# Fitting a minibinder to the loops of a MobA-like protein

One glycine stands out at this site: it sits in a target loop just ahead of a lysine and a serine, and offers a binder nothing but backbone. The target is a MobA-like NTP transferase domain-containing protein from Actinomycetes, and its partner is a 70-residue minibinder.

Target sequence: MSSVHAVLLAGGAGSRLEGRDKALLIRQGRTLLDHWTAALDERGVTGVVVGPAHLRPHLPVHLRLTREQPPLSGPAAAVCAGVRALPPAATDEPDAAVLLLSVDTVDPGPLLDWLRPRLPVLRPDGHDAVVPQDAHGRLQMLSCAVRLAWLGQRVERLEPSQAAGKSLRWLIDGVSAAHPVLPSEMGNDVDTAEDARRHSIELPPAEGPI

Starting binder: MKEYKEMDLKEKLLLFLESREEGKKVLEKVGLEKFEEKFAEIMEVIYKEPFYDFEENMEKNYDDILKVLQ

Co-folded model of the target and the binder:
Amino acid sequence: MSSVHAVLLAGGAGSRLEGRDKALLIRQGRTLLDHWTAALDERGVTGVVVGPAHLRPHLPVHLRLTREQPPLSGPAAAVCAGVRALPPAATDEPDAAVLLLSVDTVDPGPLLDWLRPRLPVLRPDGHDAVVPQDAHGRLQMLSCAVRLAWLGQRVERLEPSQAAGKSLRWLIDGVSAAHPVLPSEMGNDVDTAEDARRHSIELPPAEGPI
Amino acid sequence: MKEYKEMDLKEKLLLFLESREEGKKVLEKVGLEKFEEKFAEIMEVIYKEPFYDFEENMEKNYDDILKVLQ
Repeated sequence: MSSVHAVLLAGGAGSRLEGRDKALLIRQGRTLLDHWTAALDERGVTGVVVGPAHLRPHLPVHLRLTREQPPLSGPAAAVCAGVRALPPAATDEPDAAVLLLSVDTVDPGPLLDWLRPRLPVLRPDGHDAVVPQDAHGRLQMLSCAVRLAWLGQRVERLEPSQAAGKSLRWLIDGVSAAHPVLPSEMGNDVDTAEDARRHSIELPPAEGPI
Repeated sequence: MKEYKEMDLKEKLLLFLESREEGKKVLEKVGLEKFEEKFAEIMEVIYKEPFYDFEENMEKNYDDILKVLQ
């Protein structure tokens, strides 16, 4: 029984919509971040949130919050910071997985349930990663799973500054990966005001009288 | 003179904009103080897609970067 960890990107570049933290936007009475942390807890997935310090009051005490340094160094740097914040013993388990996730994904539960049965391929003599593709063949780098031992070694060999400005493709370069097709309903991201409206995410008036 | 690989991301973004005629004109018009104020918003534009590295994303989003800066 291999452990599953998460690195949830909830800050840095790409984390805002119309000047607001996406992580703190409200859907169905709860923040997007709360939807994520609840979904992870329900499924026994431990992890680290990577984002600004002001997210701390919105997180359960058992989830660590960290951030890439300097801030806004890109997704590879953010993932590296998250991996470094995981328990050191986790990287010693050869079949342990780390999920690379973004708070932008609107429906965390279905995505996690879709990933879980695909994780057994993550083995030293199997694949190093499950990197889904969409219907158009585009790789979904923040809905993926990587063997934690592999990624931990990669991160350990990097100076912290080397990941600045790098892509997730660069970070996991050299993995043996499976590319299952992600159902379109699980790949919904919130990037625009229209996306927010489509998914019933509240965008309150920024400066309205009330 | 600093080697490119030794530059931080802000320096790389400035170099990118200054190396292009329209970007150079916009920077001269708005000034470095405005650039500093907008840097985080520009980085939001650049990192919409985690698949591409910084340089690729600057190229793909050049017009949007200029819109934010102006």

All structures and binding outcomes here are computed, not measured. Every change is in the binder, and each mutant is built on the best design so far.

## Mutant 1: Glu44Tyr and Pro50Lys

Binder Glu44, in helix 3, lies against target Ala13, Gly14 and Arg16. In the following loop, Pro50 contacts target Pro75, Leu142 and Leu168, sharing a backbone hydrogen bond with the last. The pair probably leaves the binder holding less tightly, by the prediction. No reliable pose emerges, but burying lysine among hydrophobic residues could be costly.

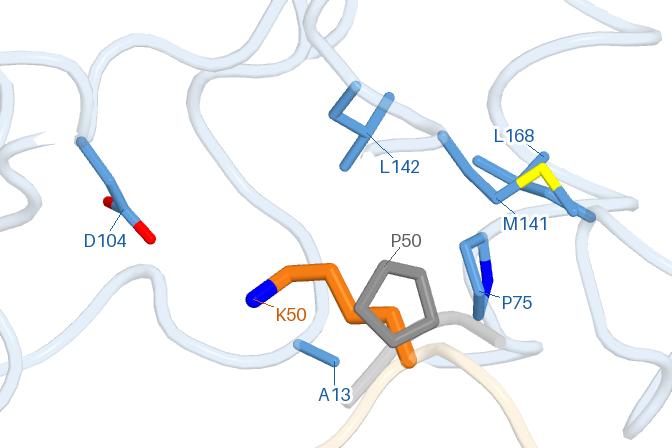
Pro50Lys near target Pro75, Leu142 and Leu168, with the old side chain gray, the new one orange and target residues blue. Throughout, dashed lines are the polar contacts of just the one model drawn; only those that persist from model to model count as bonds in the text.

## Mutant 2: Phe51Leu and Phe54Trp

The binder's loop residue Phe51 touches target Leu139, Met141 and Arg169, and its backbone bonds to Ser167. Phe54, in helix 4, rests on target Gly165, their backbones hydrogen-bonded. As for these changes, the binder is predicted to end up binding worse. Its placement is uncertain, so contacts cannot explain the loss.

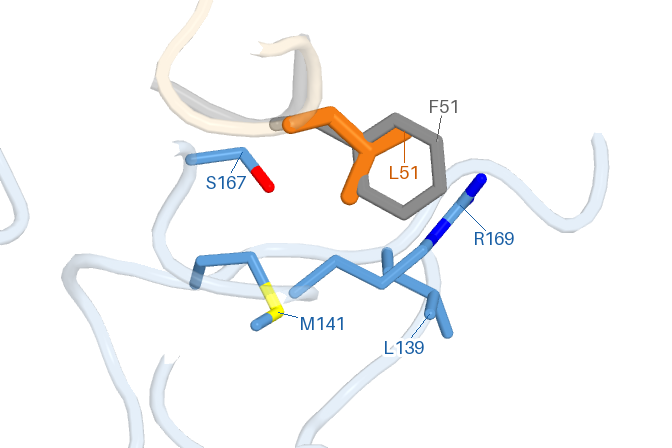
Phe51Leu beside target Leu139, Met141, Ser167 and Arg169.

## Mutant 3: Glu44Trp and Tyr47Lys

Glu44 meets the target's Ala13 loop, while Tyr47, one helical turn along, covers target Ala13, Ser73, Gly74 and Pro75. The computed effect on binding is strongly detrimental. There is no dependable pose, though I suspect lysine is a poor substitute for a ring on these small residues.

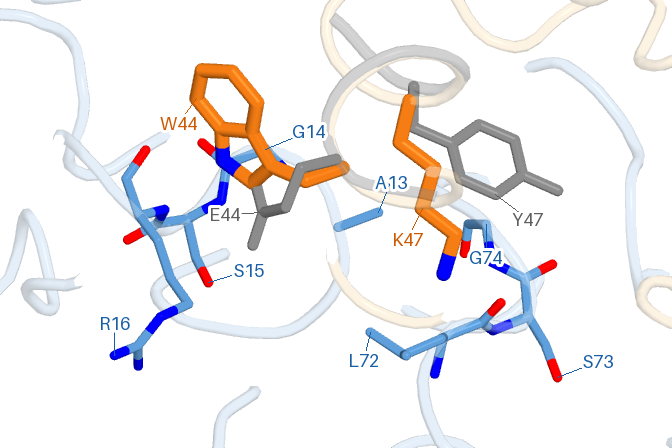
Tyr47Lys and Glu44Trp, laid onto the earlier design's pose, near target Ala13, Arg16 and Ser73.

## Mutant 4: Leu9Glu and Tyr52Arg

From helix 1, binder Leu9 reaches target Ser73 and Gly165, whereas loop residue Tyr52 only grazes target Ser167. This mutant may well bind far less tightly than the best design so far, as modelled. It cannot be placed with confidence; a carboxylate pressed toward backbone carbonyls is one possible problem.

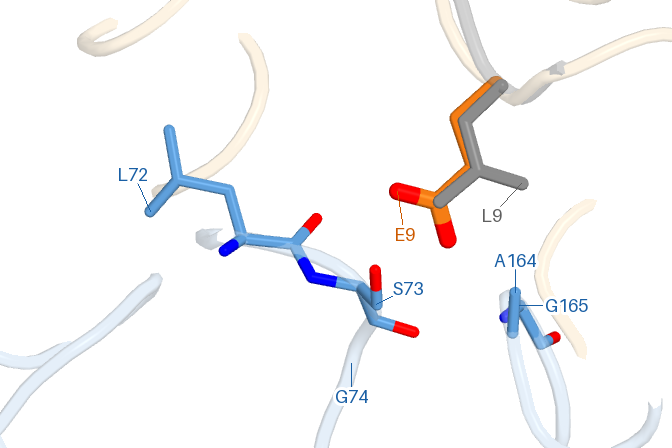
Leu9Glu, overlaid on the earlier design's pose, near target Ser73 and Gly165.

## Mutant 5: Glu44Trp and Tyr47Ser

Tryptophan again replaces the glutamate beside target Gly14 and Arg16, and serine replaces the ring over target Gly74 and Pro75. Against the starting design, still the best, the pair likely loses heavily on predicted binding. The pose is again unresolved. Losing the ring and adding tryptophan's bulk are both shared with mutant 3, so either could be responsible.

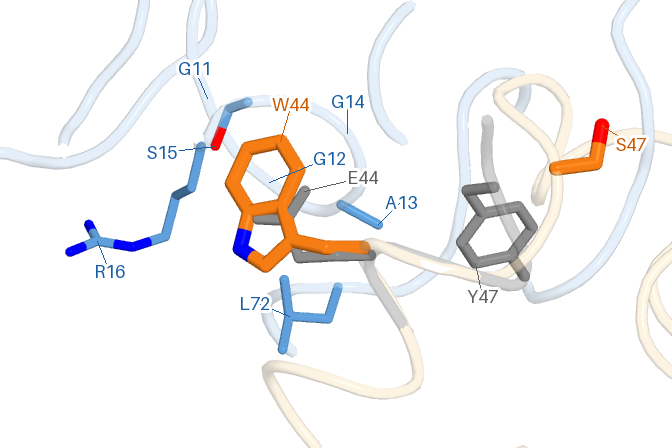
Glu44Trp and Tyr47Ser, superimposed on the earlier design's pose, near target Ala13, Gly14 and Arg16.

## Mutant 6: Phe39Tyr and Glu44Asp

Phe39, in helix 3, has no lasting target contact, and Glu44 leans on target Ala13, Gly14 and Arg16. In the model, these changes probably leave the binder gripping more tightly, and both are kept.

Tyr39 now reaches target Leu72, and Asp44 hydrogen-bonds to the backbone of target Gly14 and Ser15. Binder Tyr47 also trades its contact with target Ser73 for a hydrogen bond to the Gly165 backbone. Glycine-rich loops often cradle oxygen atoms with their backbone amides, which may suit the shorter acid, though either change could supply the gain.

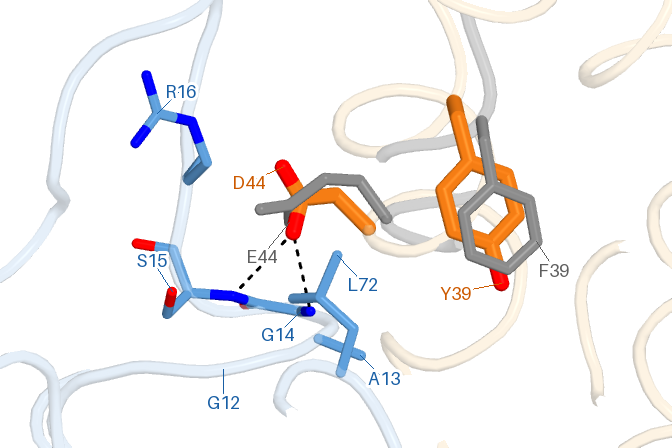
Glu44Asp and Phe39Tyr with target Gly14, Ser15, Arg16 and Leu72.

## Mutant 7: Glu49Asp and Phe51Met

In the binder's loop, Glu49 makes no persistent contact, while Phe51 lies on target Leu139, Met141 and Arg169. With these two changes, the binder is expected to end up binding better, and both carry forward.

Met51 keeps those partners, and Asp49 has no settled contact here. The backbone bond to target Ser167 disappears, as does the salt bridge from binder Glu56 to target Arg169. Flexible methionine may fit more comfortably, but the contacts do not explain the gain.

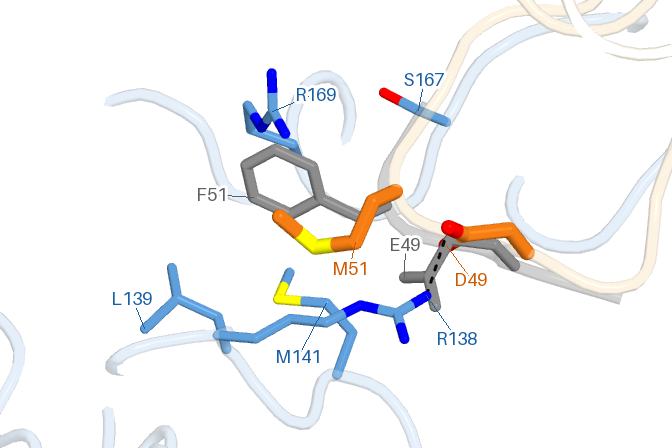
Phe51Met and Glu49Asp with target Arg138, Leu139, Met141 and Arg169.

## Mutant 8: Pro50Met and Phe54Ala

Pro50 nestles against target Pro75, Leu142 and Leu168, and Phe54 covers target Gly165. The predicted effect on binding is detrimental. Both backbone hydrogen bonds survive, but Met50 no longer packs against Leu168. Losing proline's rigidity or phenylalanine's broad surface could account for the drop.

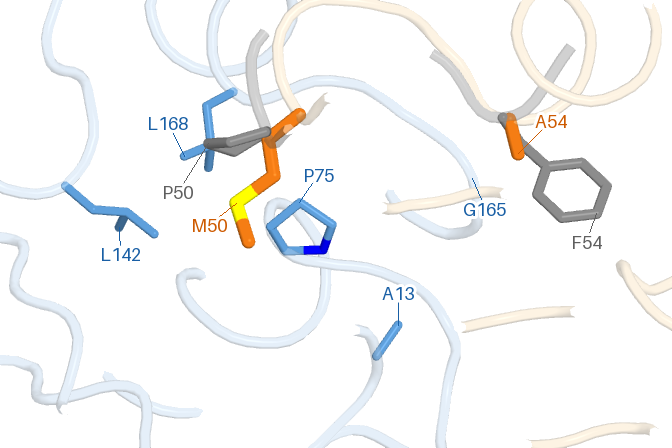
Pro50Met and Phe54Ala with target Pro75, Leu142, Gly165 and Leu168.

## Mutant 9: Pro50Phe and Phe54His

The same binder residues change, Pro50 beside target Leu168 and Phe54 beside target Gly165. On the computed evidence, this mutant may well bind much less tightly than the best design so far. Both replacements keep all the old partners, so the contacts offer no explanation. Perhaps proline sets the loop's shape, or histidine is too polar.

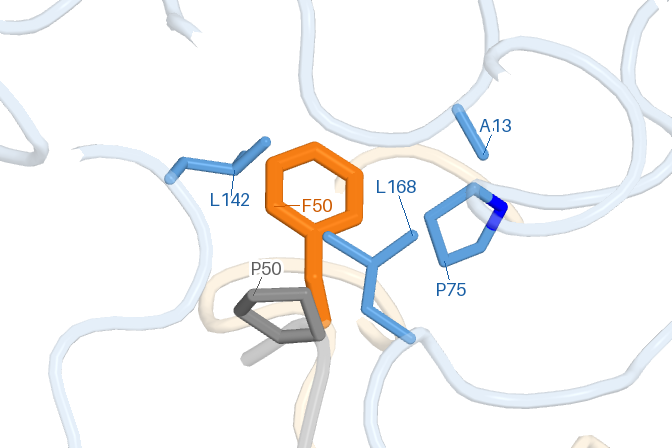
Pro50Phe among target Ala13, Pro75, Leu142 and Leu168.

## Mutant 10: Leu9His and Tyr39Glu

Leu9 spans target Ser73 and Gly165, and Tyr39 touches target Leu72. Against the best design so far, the pair likely loses by a wide margin in predicted binding. His9 keeps Ser73 but exchanges Gly165 for target Ala164, and Glu39 lets go of Leu72. Binder Lys48 picks up target Asp191, apparently too little to offset the lost nonpolar packing.

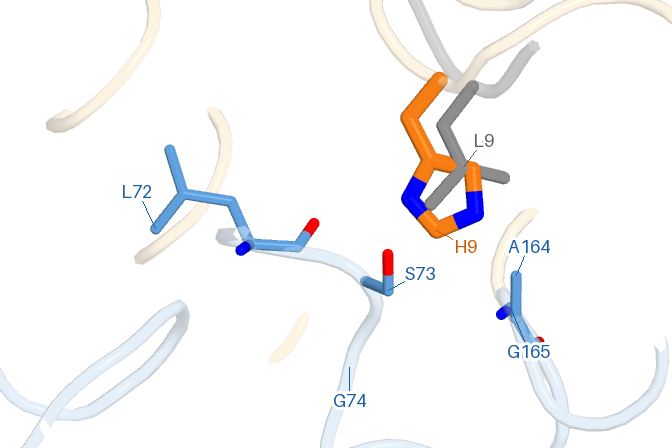
Leu9His beside target Ser73, Ala164 and Gly165.

## Mutant 11: Asp44Asn and Tyr47Phe

Asp44 bonds to the backbone of target Gly14 and Ser15, and Tyr47 at this stage covers target Ala13, Ser73, Gly74 and Pro75. The prediction is that these changes probably leave the binder bound far more tightly, and both are retained.

Asn44 bonds to the backbone of target Ser15 and Arg16, Phe47 adds target Gly165 to the ring's contacts, and binder Lys48 meets target Asp191. Removing the hydroxyl may spare the cost of burying a polar group, although the two changes are not separated here.

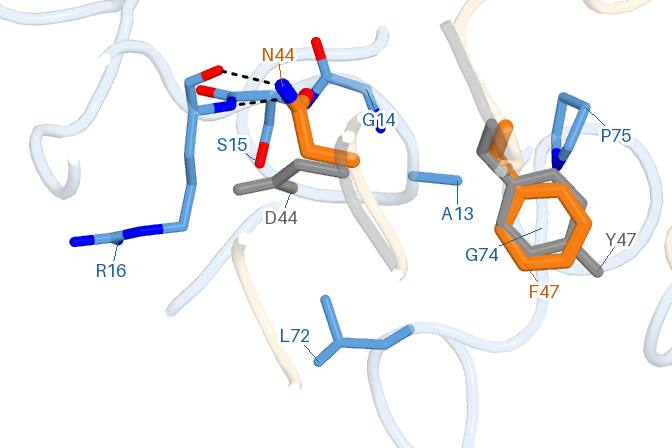
Tyr47Phe and Asp44Asn with target Ala13, Ser15, Arg16, Gly74 and Pro75.

## Mutant 12: Asn44Asp and Tyr52His

Asn44 holds the backbone of target Ser15 and Arg16, while Tyr52 brushes target Ser167. As for this pair, modelled binding ends up about as good as before, and neither is adopted. Asp44 bonds to the backbone of target Gly14, and His52 stays peripheral. Position 44 seems to accept either short polar residue, unless the two changes cancel.

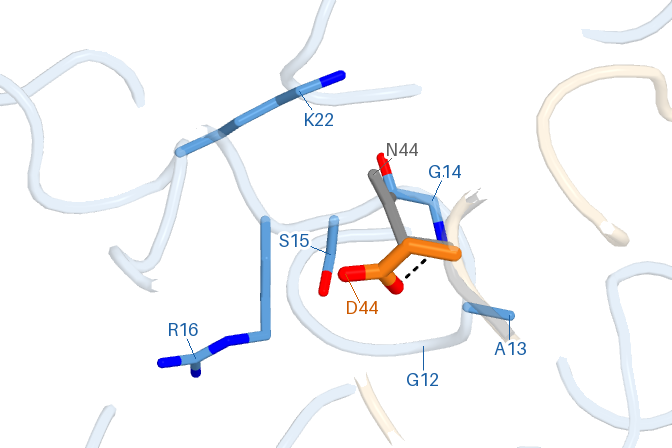
Asn44Asp against target Gly14, Ser15 and Arg16.

## Mutant 13: Phe47Gln and Phe54Ser

Both binder rings touch target Gly165, and Phe47 also covers target Ala13 and Ser73 through Pro75. The effect on binding is predicted to be severely detrimental. No trustworthy pose results, plausibly because small or flexible polar groups cannot replace two flat faces against backbone.

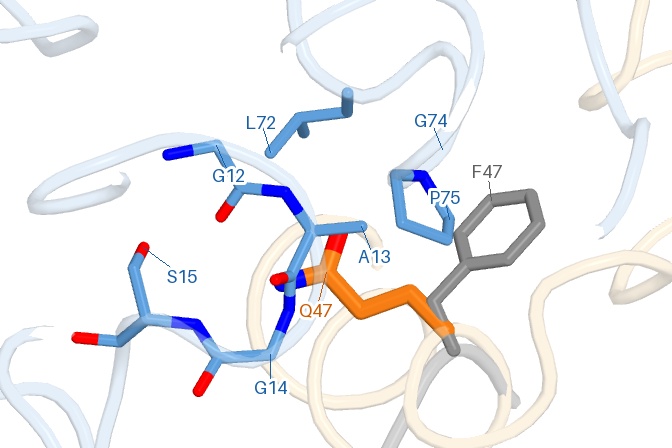
Phe47Gln, laid onto the earlier design's pose, near target Ala13, Gly74 and Pro75.

## Mutant 14: Phe47Gln and Tyr52Ile

Phe47 bridges the target's Ala13, Ser73 and Gly165 loops, while Tyr52 skims target Ser167. This mutant may well bind less tightly than the best design so far, the model suggests.

Gln47 keeps only Ala13 and adds a hydrogen bond to the backbone of target Leu72, while Ile52 remains marginal. Binder Tyr39 and Lys48 lose target Leu72 and Asp191, respectively. The new bond seems a poor return for the ring's packing.

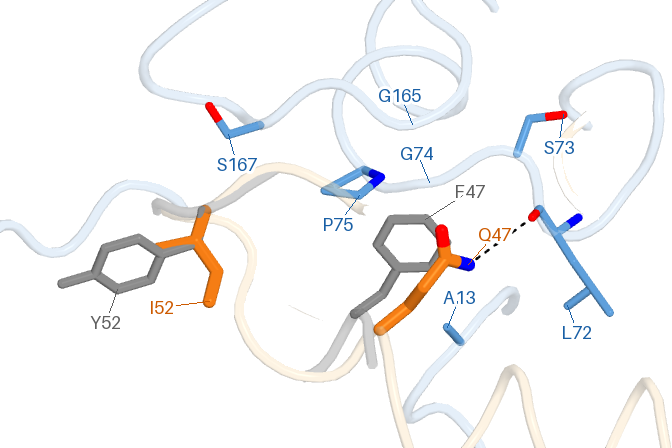
Phe47Gln and Tyr52Ile with target Ala13, Leu72, Gly165 and Ser167.

## Mutant 15: Met51Glu and Tyr52Thr

Met51 rests on target Leu139, Met141 and Arg169, and Tyr52 hardly reaches target Ser167. Against the best design so far, these changes likely lose on computed binding. Glu51 gains a salt bridge to Arg169 and a backbone bond to Ser167 but abandons Leu139 and Met141, while Thr52 stays at the fringe. I infer that hydrophobic contact is worth more here than charge pairing.

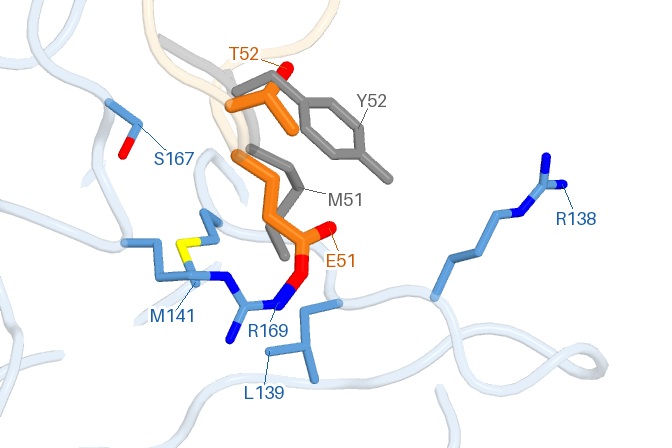
Met51Glu and Tyr52Thr with target Leu139, Met141, Ser167 and Arg169.

## Mutant 16: Leu9Asn and Asn44Asp

Leu9 sits against target Ser73 and Gly165, and Asn44 bonds to the backbone of target Ser15 and Arg16. The pair probably leaves predicted binding far weaker.

Asn9 only grazes target Leu72, Ser73 and Gly165. Asp44 bonds to target Gly14 and forms a salt bridge with Arg16, and binder Met51 gains a backbone bond to target Arg169. Since mutant 12 tolerates Asp44, the lost leucine is the likelier cause.

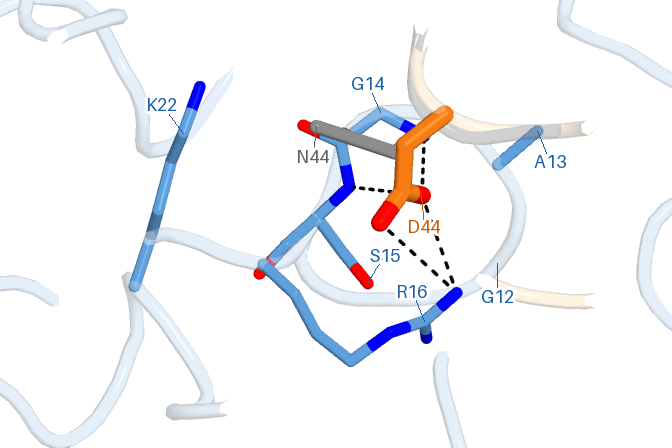
Asn44Asp beside target Gly14, Ser15 and Arg16.

## What this target wants from a binder

The best design overall is mutant 11, predicted to bind far better than the start, with a confidently modelled interface. Relative to the start, it carries Phe39Tyr, Glu44Asn, Tyr47Phe, Glu49Asp and Phe51Met.

Final binder: MKEYKEMDLKEKLLLFLESREEGKKVLEKVGLEKFEEKYAEIMNVIFKDPMYDFEENMEKNYDDILKVLQ

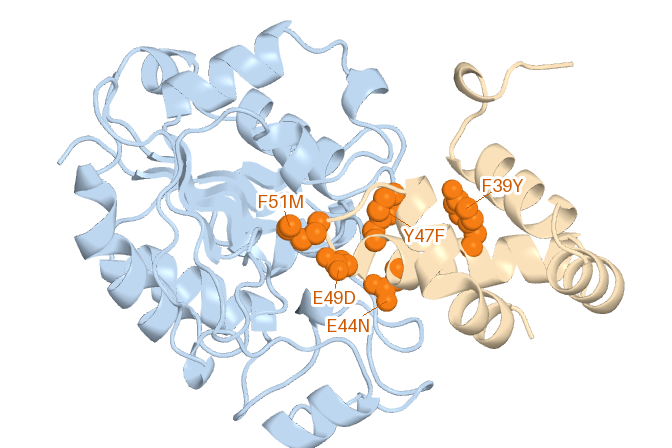
The final complex, with the target pale blue, the binder pale orange and side chains that differ from the start as orange spheres.

The predictions favor nonpolar side chains over the target's small residues and exposed backbone: binder Leu9, Phe47 and Phe54 all converge on target Gly165. They also favor proline at binder position 50 against target Pro75, Leu142 and Leu168, and methionine at 51 against target Leu139 and Met141.

At binder position 44, the preference is for asparagine or aspartate, short enough to hydrogen-bond neatly to the target's glycine-rich loop. Around this core, binder Tyr39 touches target Leu72, and in the final model binder Asp49 pairs with target Arg138 and binder Asp53 hydrogen-bonds to target Ser167.

Because the changes come in pairs, these preferences remain inferences. Even so, the predictions argue against large aromatics at binder position 44, replacing Pro50, and charged or strongly polar residues at 9, 47, 51 and 54, even where they bring a new hydrogen bond or salt bridge.